Scientist: The target is thioredoxin from unclassified Candidatus Omnitrophota, with this sequence: MSGSIIELNDAKFKSEVGASKIPVMVDFWASWCGPCKMMSPIVEEVAGEYSGKIKMAKLSVEDNPAMATQLGIMNIPTFVFFKNGEEVSRFSGAVSKKELVKHVEEIING

The starting minibinder is: NEEEKREKKKVRLEFVRIFWKLKGKLHRKRRSGKISEKTFEKFEKELDDLRDEFKEAYKKNEKEKYKNVLKKLKKLRRKVKNQ

Modelled complex:
Amino acid sequence: MSGSIIELNDAKFKSEVGASKIPVMVDFWASWCGPCKMMSPIVEEVAGEYSGKIKMAKLSVEDNPAMATQLGIMNIPTFVFFKNGEEVSRFSGAVSKKELVKHVEEIING
Amino acid sequence: NEEEKREKKKVRLEFVRIFWKLKGKLHRKRRSGKISEKTFEKFEKELDDLRDEFKEAYKKNEKEKYKNVLKKLKKLRRKVKNQ
């Protein structure tokens, strides 16, 4: 079953990411983005498997352009990883569940 | 120098801001029927081509080139607005 994914907007971004006591992955996406929709069920599965170890969030660049602008995001999906409110890595494009888990494990164990 | 790095970042921020706003506007106009599918595909291709051109010029630190791409993006914004 899928885990919970926090829906962000530009107003919530700082508090949800900055106040988190565990790492945060933010999925930058849009409703018209095919590869983003392909990733949605994969992200949900991983969120369930890593519940409590990493916070999963998503932010629509269509409705909330400010953070995508600030972070220089020009492609979607883009997954940005934060620790202690600071970006530590990112990647773009749809990937397999195995590849997503690899990124998540590196952030949790690093 | 730090001033040049700040100005370079400022150009990217402006490009990205306009890019996402325009991308969203195109999809809304397509969805509402205000532009045809053919017109949408034409503008989206132009928009995506400008993004790729900007990214390459920015990565290569080709200042005049990525600033010119920003000018082209602003012209495309005007064309889309007039639809």

Colleague: All structures and binding outcomes here are computed predictions, and none rests on an experiment.

Scientist: The first binder variant is p.Leu13Ile + p.Arg17Met, in helix 1. Leu13 rests against target Gln70, while Arg17 only grazes target Thr69. What happens?

Colleague: The pair is predicted to be beneficial and becomes the current lead. Ile13 shifts to Thr69, Met17 covers target Pro65 and Thr69, and binder Arg12 gains target Gly72. Methionine probably suits the nonpolar proline ring better than arginine does, though either replacement could be responsible.

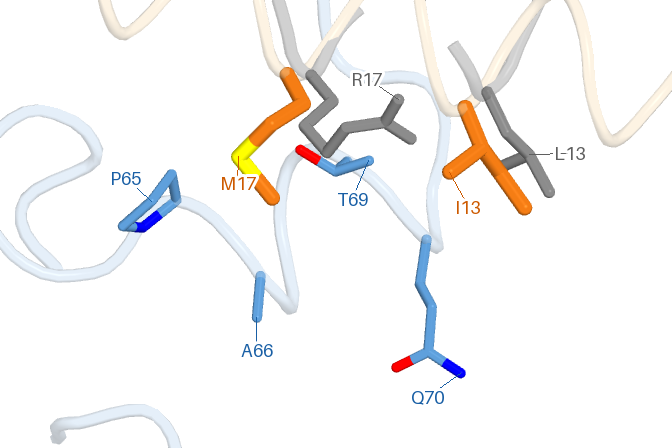
The sites of p.Leu13Ile + p.Arg17Met, with old side chains gray, new ones orange, and target Pro65, Ala66, Thr69 and Gln70 blue. These views use one predicted model apiece and draw its polar contacts as dashes; the description keeps to bonds found in a majority of the models.

Scientist: What about p.Glu2Leu + p.Phe19Leu, in the same helix? Glu2 has no lasting target contact, and Phe19 skims target Met74.

Colleague: That is predicted to be neutral, so neither is kept. Leu2 stays off the target, and Leu19 settles against Met74. Exchanging one hydrophobic side chain for another there apparently changes little.

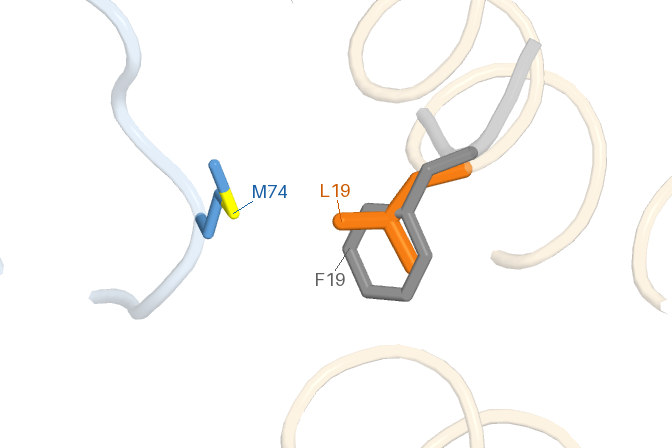
Replacement p.Phe19Leu beside target Met74.

Scientist: In p.Met17Thr + p.Arg51Val, the methionine lies over target Pro65 and Thr69, and the arginine reaches target Met74 from helix 2. How does it fare?

Colleague: It comes out far behind in the prediction. Thr17 hardly reaches Thr69, and Val51 hardly reaches Met74. Both branched side chains seem too short to cover the same surface.

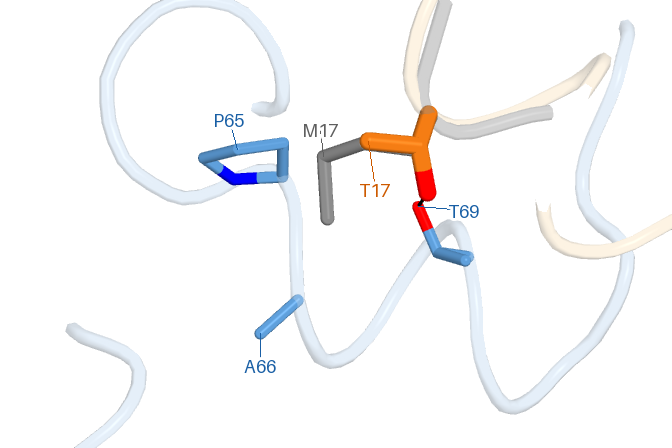
Replacement p.Met17Thr with target Pro65, Ala66 and Thr69.

Scientist: And p.Phe19Pro + p.Arg31Gly? These helix 1 residues only brush target Met74 and Glu62, respectively.

Colleague: The pair is predicted to be strongly deleterious, and no reliable bound arrangement emerges. Proline interrupts backbone hydrogen bonding and glycine adds flexibility, so the likely casualty is the helix itself.

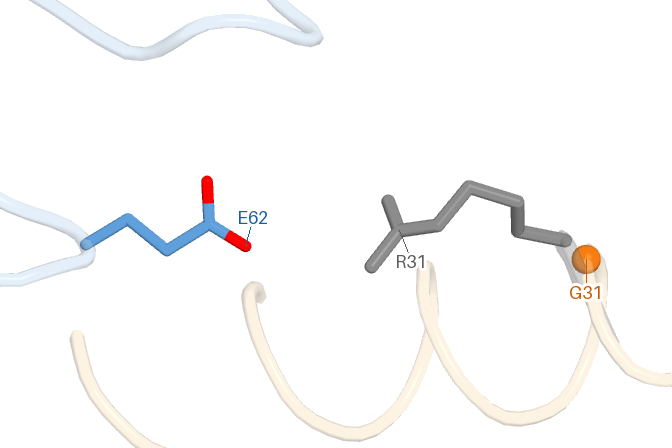
Replacement p.Arg31Gly near target Glu62, with the variant laid onto the earlier design's pose.

Scientist: Take p.Ile13Phe + p.Phe19Asn + p.His27Gln, all in helix 1. Ile13 meets target Thr69, Phe19 skims target Met74, and His27 leans on target Trp32.

Colleague: This variant is predicted to bind much more weakly. Phe13 spans target Thr69 and Gln70, Asn19 stays marginal, and Gln27 keeps Trp32, but binder Met17 loses target Pro65. The bulky ring may displace Met17, one turn away, although the polar replacements could also contribute.

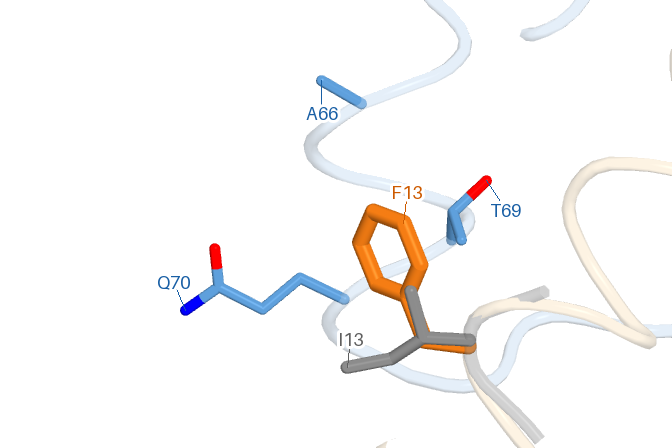
Replacement p.Ile13Phe with target Ala66, Thr69 and Gln70.

Scientist: How about p.Val16Ser + p.Arg51His? Val16, in helix 1, sits against target Thr69 and Met74, and Arg51 also meets Met74.

Colleague: The prediction puts it far behind. Ser16 hydrogen-bonds to Thr69 and His51 to the Met74 backbone, while binder Met17 and Lys21 gain target Ala66 and Pro65. However, Ser16 gives up Met74, binder Arg12 loses target Gly72, and binder Trp20 loses packing against target Ile73 and Asn75. The new bonds seemingly cannot repay the disturbed packing.

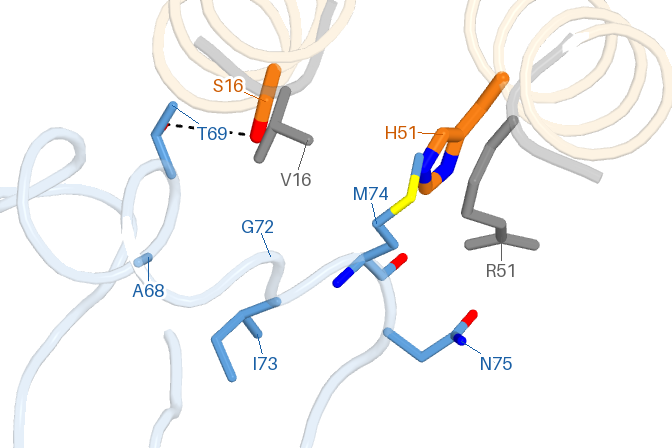
Replacements p.Val16Ser + p.Arg51His around target Thr69, Gly72, Ile73, Met74 and Asn75.

Scientist: With p.Ile13Thr + p.His27Met, the outgoing residues contact target Thr69 and Trp32, respectively. What follows?

Colleague: Weaker binding is predicted. Both new residues keep those partners, and binder Arg12 hydrogen-bonds to the backbone of target Gln70, but binder Met17 comes away from target Pro65 and Thr69. Uncovering that patch is a plausible cost.

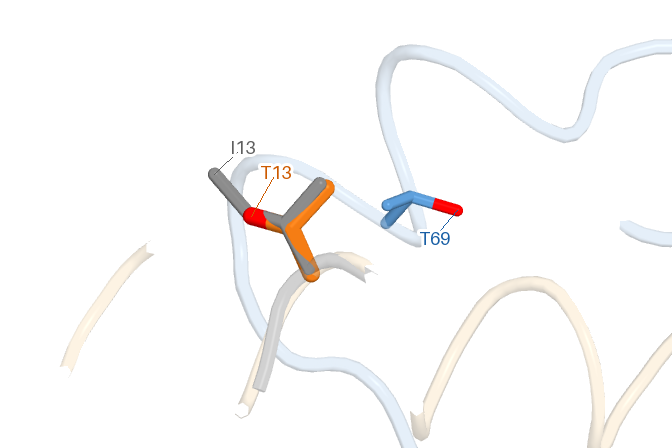
Replacement p.Ile13Thr beside target Thr69.

Scientist: Consider p.Arg31Ile + p.Lys55Ala. Arg31 grazes target Glu62, while Lys55, in helix 2, lies along target Met74 and hydrogen-bonds to target Asn75.

Colleague: That is predicted to be deleterious. Ile31 has no stable partner, Ala55 scarcely reaches Met74, and binder Arg12 loses Met74. Lysine offers both a hydrocarbon stem and a polar tip, and alanine probably substitutes for neither.

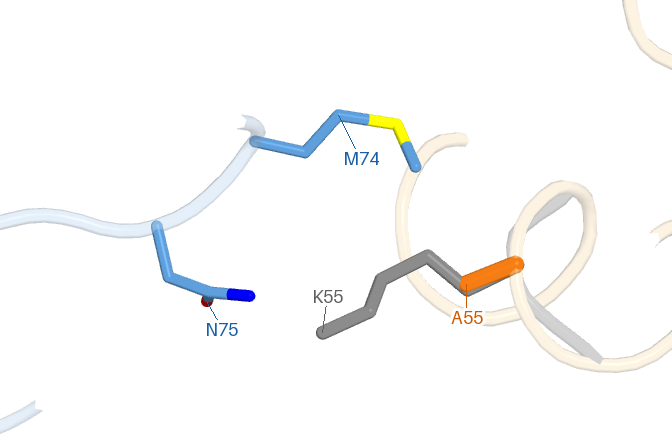
Replacement p.Lys55Ala with target Met74 and Asn75.

Scientist: What of p.Lys23Leu + p.Gly24Ala, in helix 1? Lys23 rests on target Trp32, which Gly24 only brushes.

Colleague: It comes out ahead in the prediction, and both replacements join the current lead. Leu23 keeps Trp32, and Ala24 lightly touches target Glu62. Leucine may suit the indole ring better, and alanine may steady the helix, but their effects are not separated.

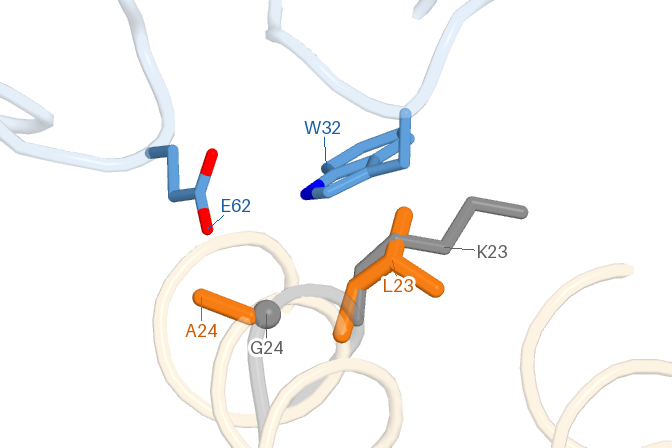
Replacements p.Lys23Leu + p.Gly24Ala near target Trp32 and Glu62.

Scientist: Next is p.Val16Met + p.Arg51Lys. Both old residues contact target Met74, and Val16 also meets target Thr69.

Colleague: It is predicted to bind more weakly. Those contacts persist, and Lys51 hydrogen-bonds to the Met74 backbone and target Asn75. Yet binder Phe15 loses Met74, and binder Trp20 loses target Trp32 and Asn75. A longer residue at position 16 may crowd its neighbours; together with the serine variant, this suggests a site sized for valine.

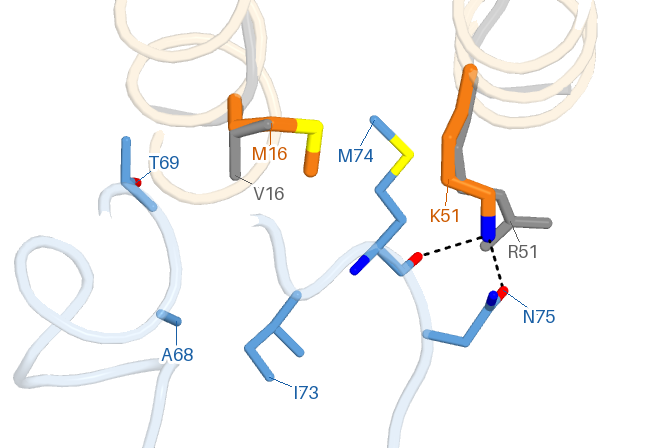
Replacements p.Val16Met + p.Arg51Lys around target Thr69, Ile73, Met74 and Asn75.

Scientist: And p.Met17Val + p.His27Glu? Met17 covers target Pro65 and Thr69, and His27 adjoins target Trp32.

Colleague: The predicted effect is strongly deleterious, and the binder cannot be placed with confidence. Valine may lack the reach, and a carboxylate may suit the indole face poorly, but there are no contacts to check this against.

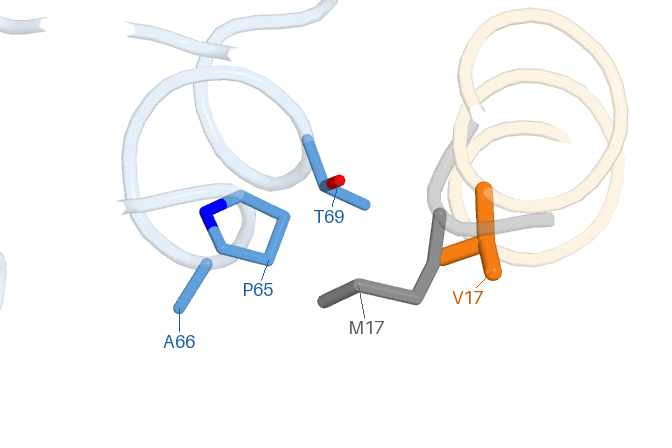
Replacement p.Met17Val with target Pro65, Ala66 and Thr69.

Scientist: In p.Phe15Tyr + p.Leu23Gln, both in helix 1, the phenylalanine touches target Met74 and the leucine target Trp32. What is the result?

Colleague: The variant comes out behind in the prediction. Tyr15 and Gln23 keep the same partners, so the contacts do not explain it. Added polarity beside hydrophobic side chains is one possibility.

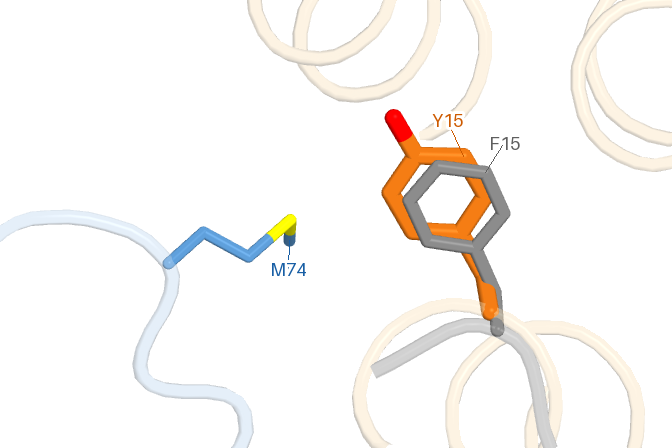
Replacement p.Phe15Tyr beside target Met74.

Scientist: How does p.Lys5Met + p.Ile13Met + p.Leu47Ile do? Ile13 contacts target Thr69, whereas Lys5 in helix 1 and Leu47 in helix 2 have no regular target partner.

Colleague: It is predicted to bind more tightly and becomes the current lead. Met13 keeps Thr69, and Met5 and Ile47 stay off the interface. Binder Phe19 now closes onto target Met74, and binder Arg51 hydrogen-bonds to that residue's backbone. The helices may seat better, though no single replacement can take the credit.

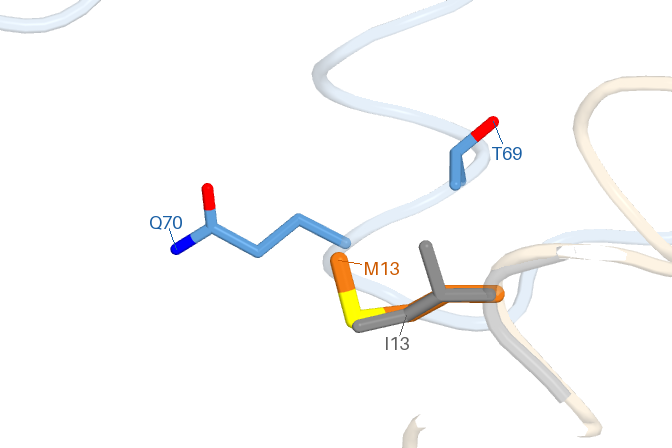
Replacement p.Ile13Met with target Thr69 and Gln70.

Scientist: What about p.His27Phe + p.Lys55Tyr? His27 meets target Trp32, and Lys55 flanks target Met74 while hydrogen-bonding to target Asn75.

Colleague: This pair is predicted to be deleterious. The new rings keep Trp32 and Met74, but Tyr55 lacks the Asn75 bond. Binder Arg51 picks one up, while binder Arg31 loses the salt bridge it makes with target Glu62 in the current lead. Aromatic bulk apparently does not offset the polar losses.

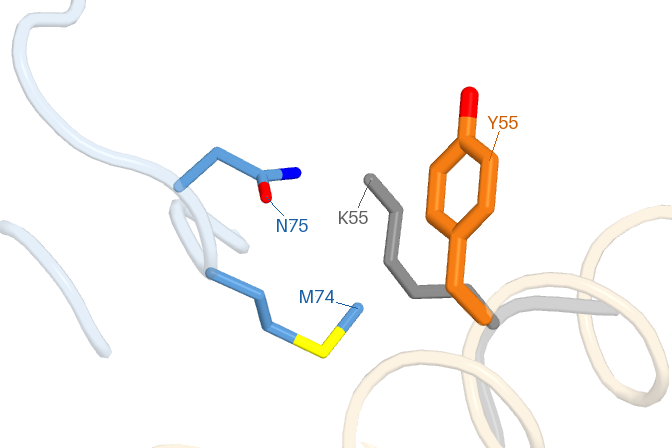
Replacement p.Lys55Tyr with target Met74 and Asn75.

Scientist: Then there is p.Phe15Leu + p.Leu23Phe, exchanging the side chains that face target Met74 and Trp32.

Colleague: Much weaker binding is predicted. Each position keeps its partner, but binder Arg51 loses its bond to the Met74 backbone, and binder Lys55 no longer lies against Met74. Phe15 may help position helix 2, or Phe23 may shift the binder.

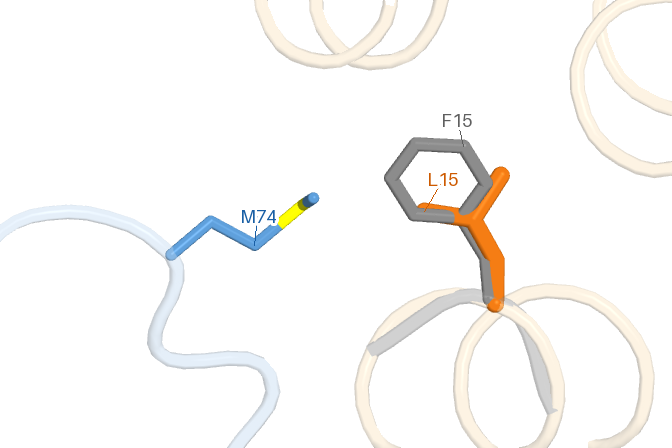
Replacement p.Phe15Leu beside target Met74.

Scientist: And p.Ala24Pro + p.Lys55Arg? Ala24 skims target Glu62, and Lys55 engages target Met74 and Asn75.

Colleague: It falls far behind in the prediction. Arg55 preserves the lysine's contacts, and Pro24 grazes target Trp32 and Glu62. Along helix 1, however, Met17 loses a backbone hydrogen bond to target Thr69, Trp20 its packing with target Ile73, and Lys21 its contact with target Pro65. That pattern suggests proline distorts the helix.

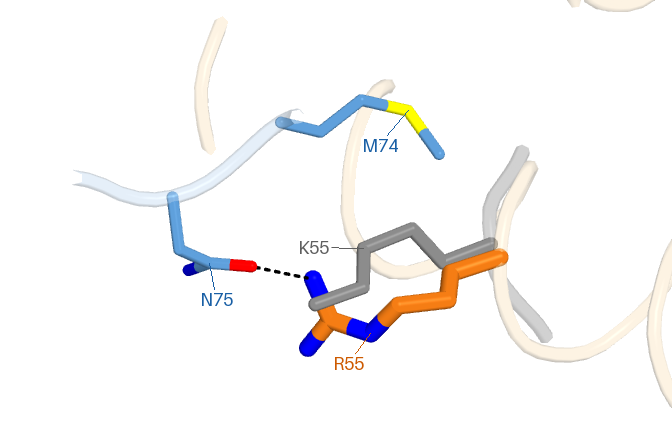
Replacement p.Lys55Arg with target Met74 and Asn75.

Scientist: Consider p.Trp20Leu + p.His27Lys. Trp20 touches target Trp32, Val61, Ile73, Met74 and Ile76, and hydrogen-bonds to the Ile73 backbone. His27 also meets Trp32.

Colleague: The variant is predicted to be severely deleterious, with no dependable model of the complex. Leucine is smaller than tryptophan and has no side-chain hydrogen-bond donor, so an anchor is probably lost. Lys27 may add to the damage.

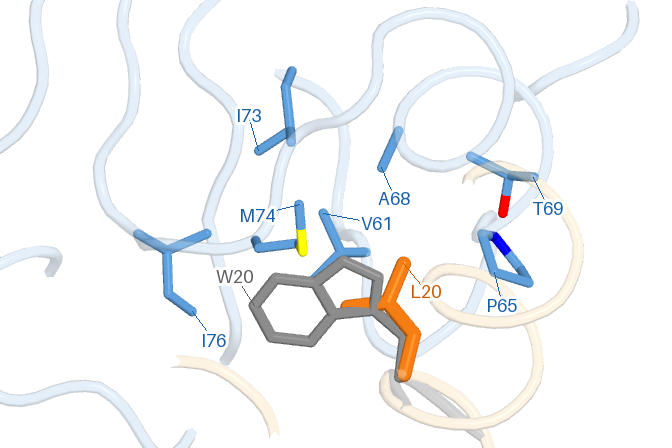
Replacement p.Trp20Leu among target Val61, Ile73, Met74 and Ile76, with the variant laid onto the earlier design's pose.

Scientist: How about p.Phe15Tyr + p.Arg51Asn? Both old residues flank target Met74, and Arg51 hydrogen-bonds to its backbone.

Colleague: It is predicted to bind more weakly. Tyr15 and Asn51 still contact Met74, but the hydrogen bond disappears, probably because asparagine is too short. Tyr15 also appears in an earlier losing variant, so it may share the blame.

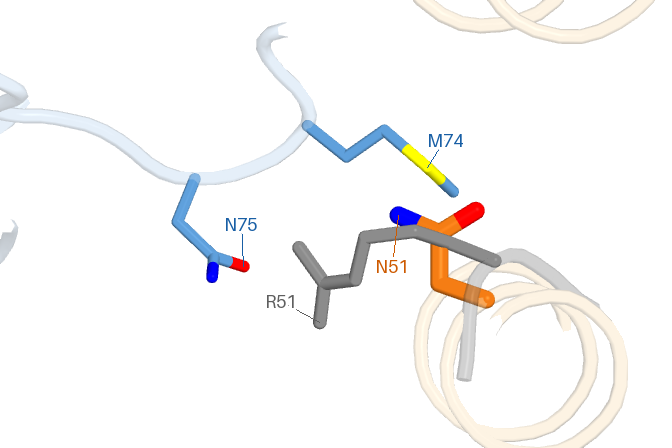
Replacement p.Arg51Asn with target Met74 and Asn75.

Scientist: What happens with p.Phe15Trp + p.Leu23Glu + p.Arg31Val? Phe15 meets target Met74, Leu23 rests on target Trp32, and Arg31 forms a salt bridge with target Glu62.

Colleague: The prediction places it behind. Glu23 stays on Trp32, but Trp15 and Val31 have no lasting target contact, and binder Phe19 loses Met74. Thinner coverage of Met74, the missing salt bridge and a charge beside the indole could all contribute.

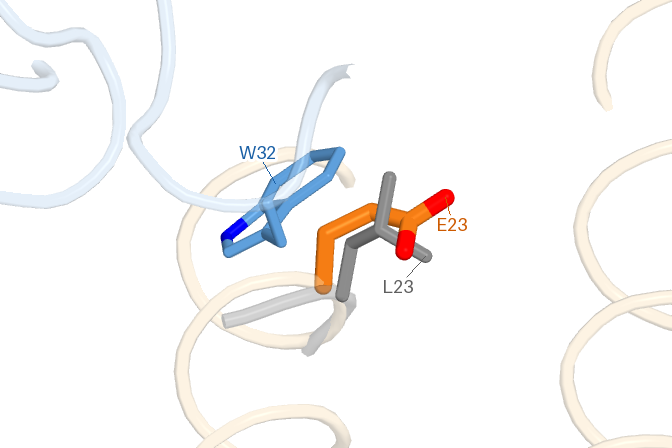
Replacement p.Leu23Glu beside target Trp32.

Scientist: Which design is best overall?

Colleague: The current lead, which carries p.Lys5Met + p.Leu13Met + p.Arg17Met + p.Lys23Leu + p.Gly24Ala + p.Leu47Ile. It comes out far ahead of the start in the prediction, with a confidently modelled interface. Its sequence is: NEEEMREKKKVRMEFVMIFWKLLAKLHRKRRSGKISEKTFEKFEKEIDDLRDEFKEAYKKNEKEKYKNVLKKLKKLRRKVKNQ

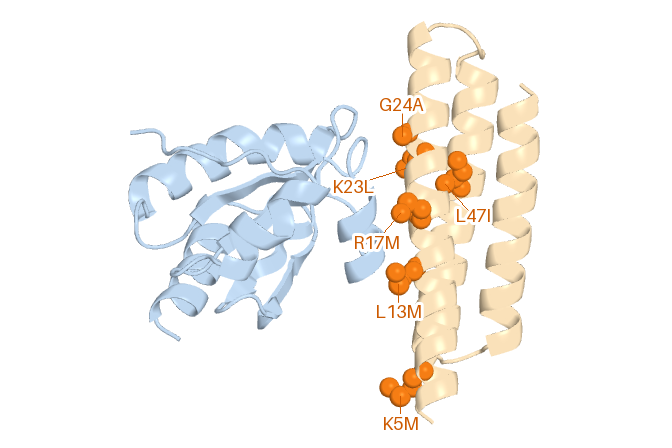
The whole final complex, with the target pale blue, the binder pale orange, and side chains that differ from the start as orange spheres.

Scientist: So what does this target want from a binder?

Colleague: The predictions favor a hydrophobic face built around binder Trp20, which reaches among target Trp32, Val61, Ile73, Met74 and Ile76 and hydrogen-bonds to the Ile73 backbone. They also favor surrounding target Met74 with the binder's compact Val16, the rings of Phe15 and Phe54, and a hydrophobic residue at position 19, phenylalanine or leucine. Binder Arg51 and Lys55 complete that enclosure with long stems and hydrogen-bonding tips.

On the target's Pro65 and Thr69 patch, the preference is for methionine at binder position 17, with methionine or isoleucine at 13. Target Trp32 is best served by binder Leu23 and His27, with helix-friendly Ala24 nearby, and target Glu62 by binder Arg31.

The predictions argue against proline or added glycine in helix 1, polar residues at the hydrophobic contacts, resizing positions 15 and 16, and shortening 17, 20, 51 or 55. Extra hydrogen bonds do not rescue the variants that lose packing. Because the replacements come in combinations, each preference for a single position remains an inference.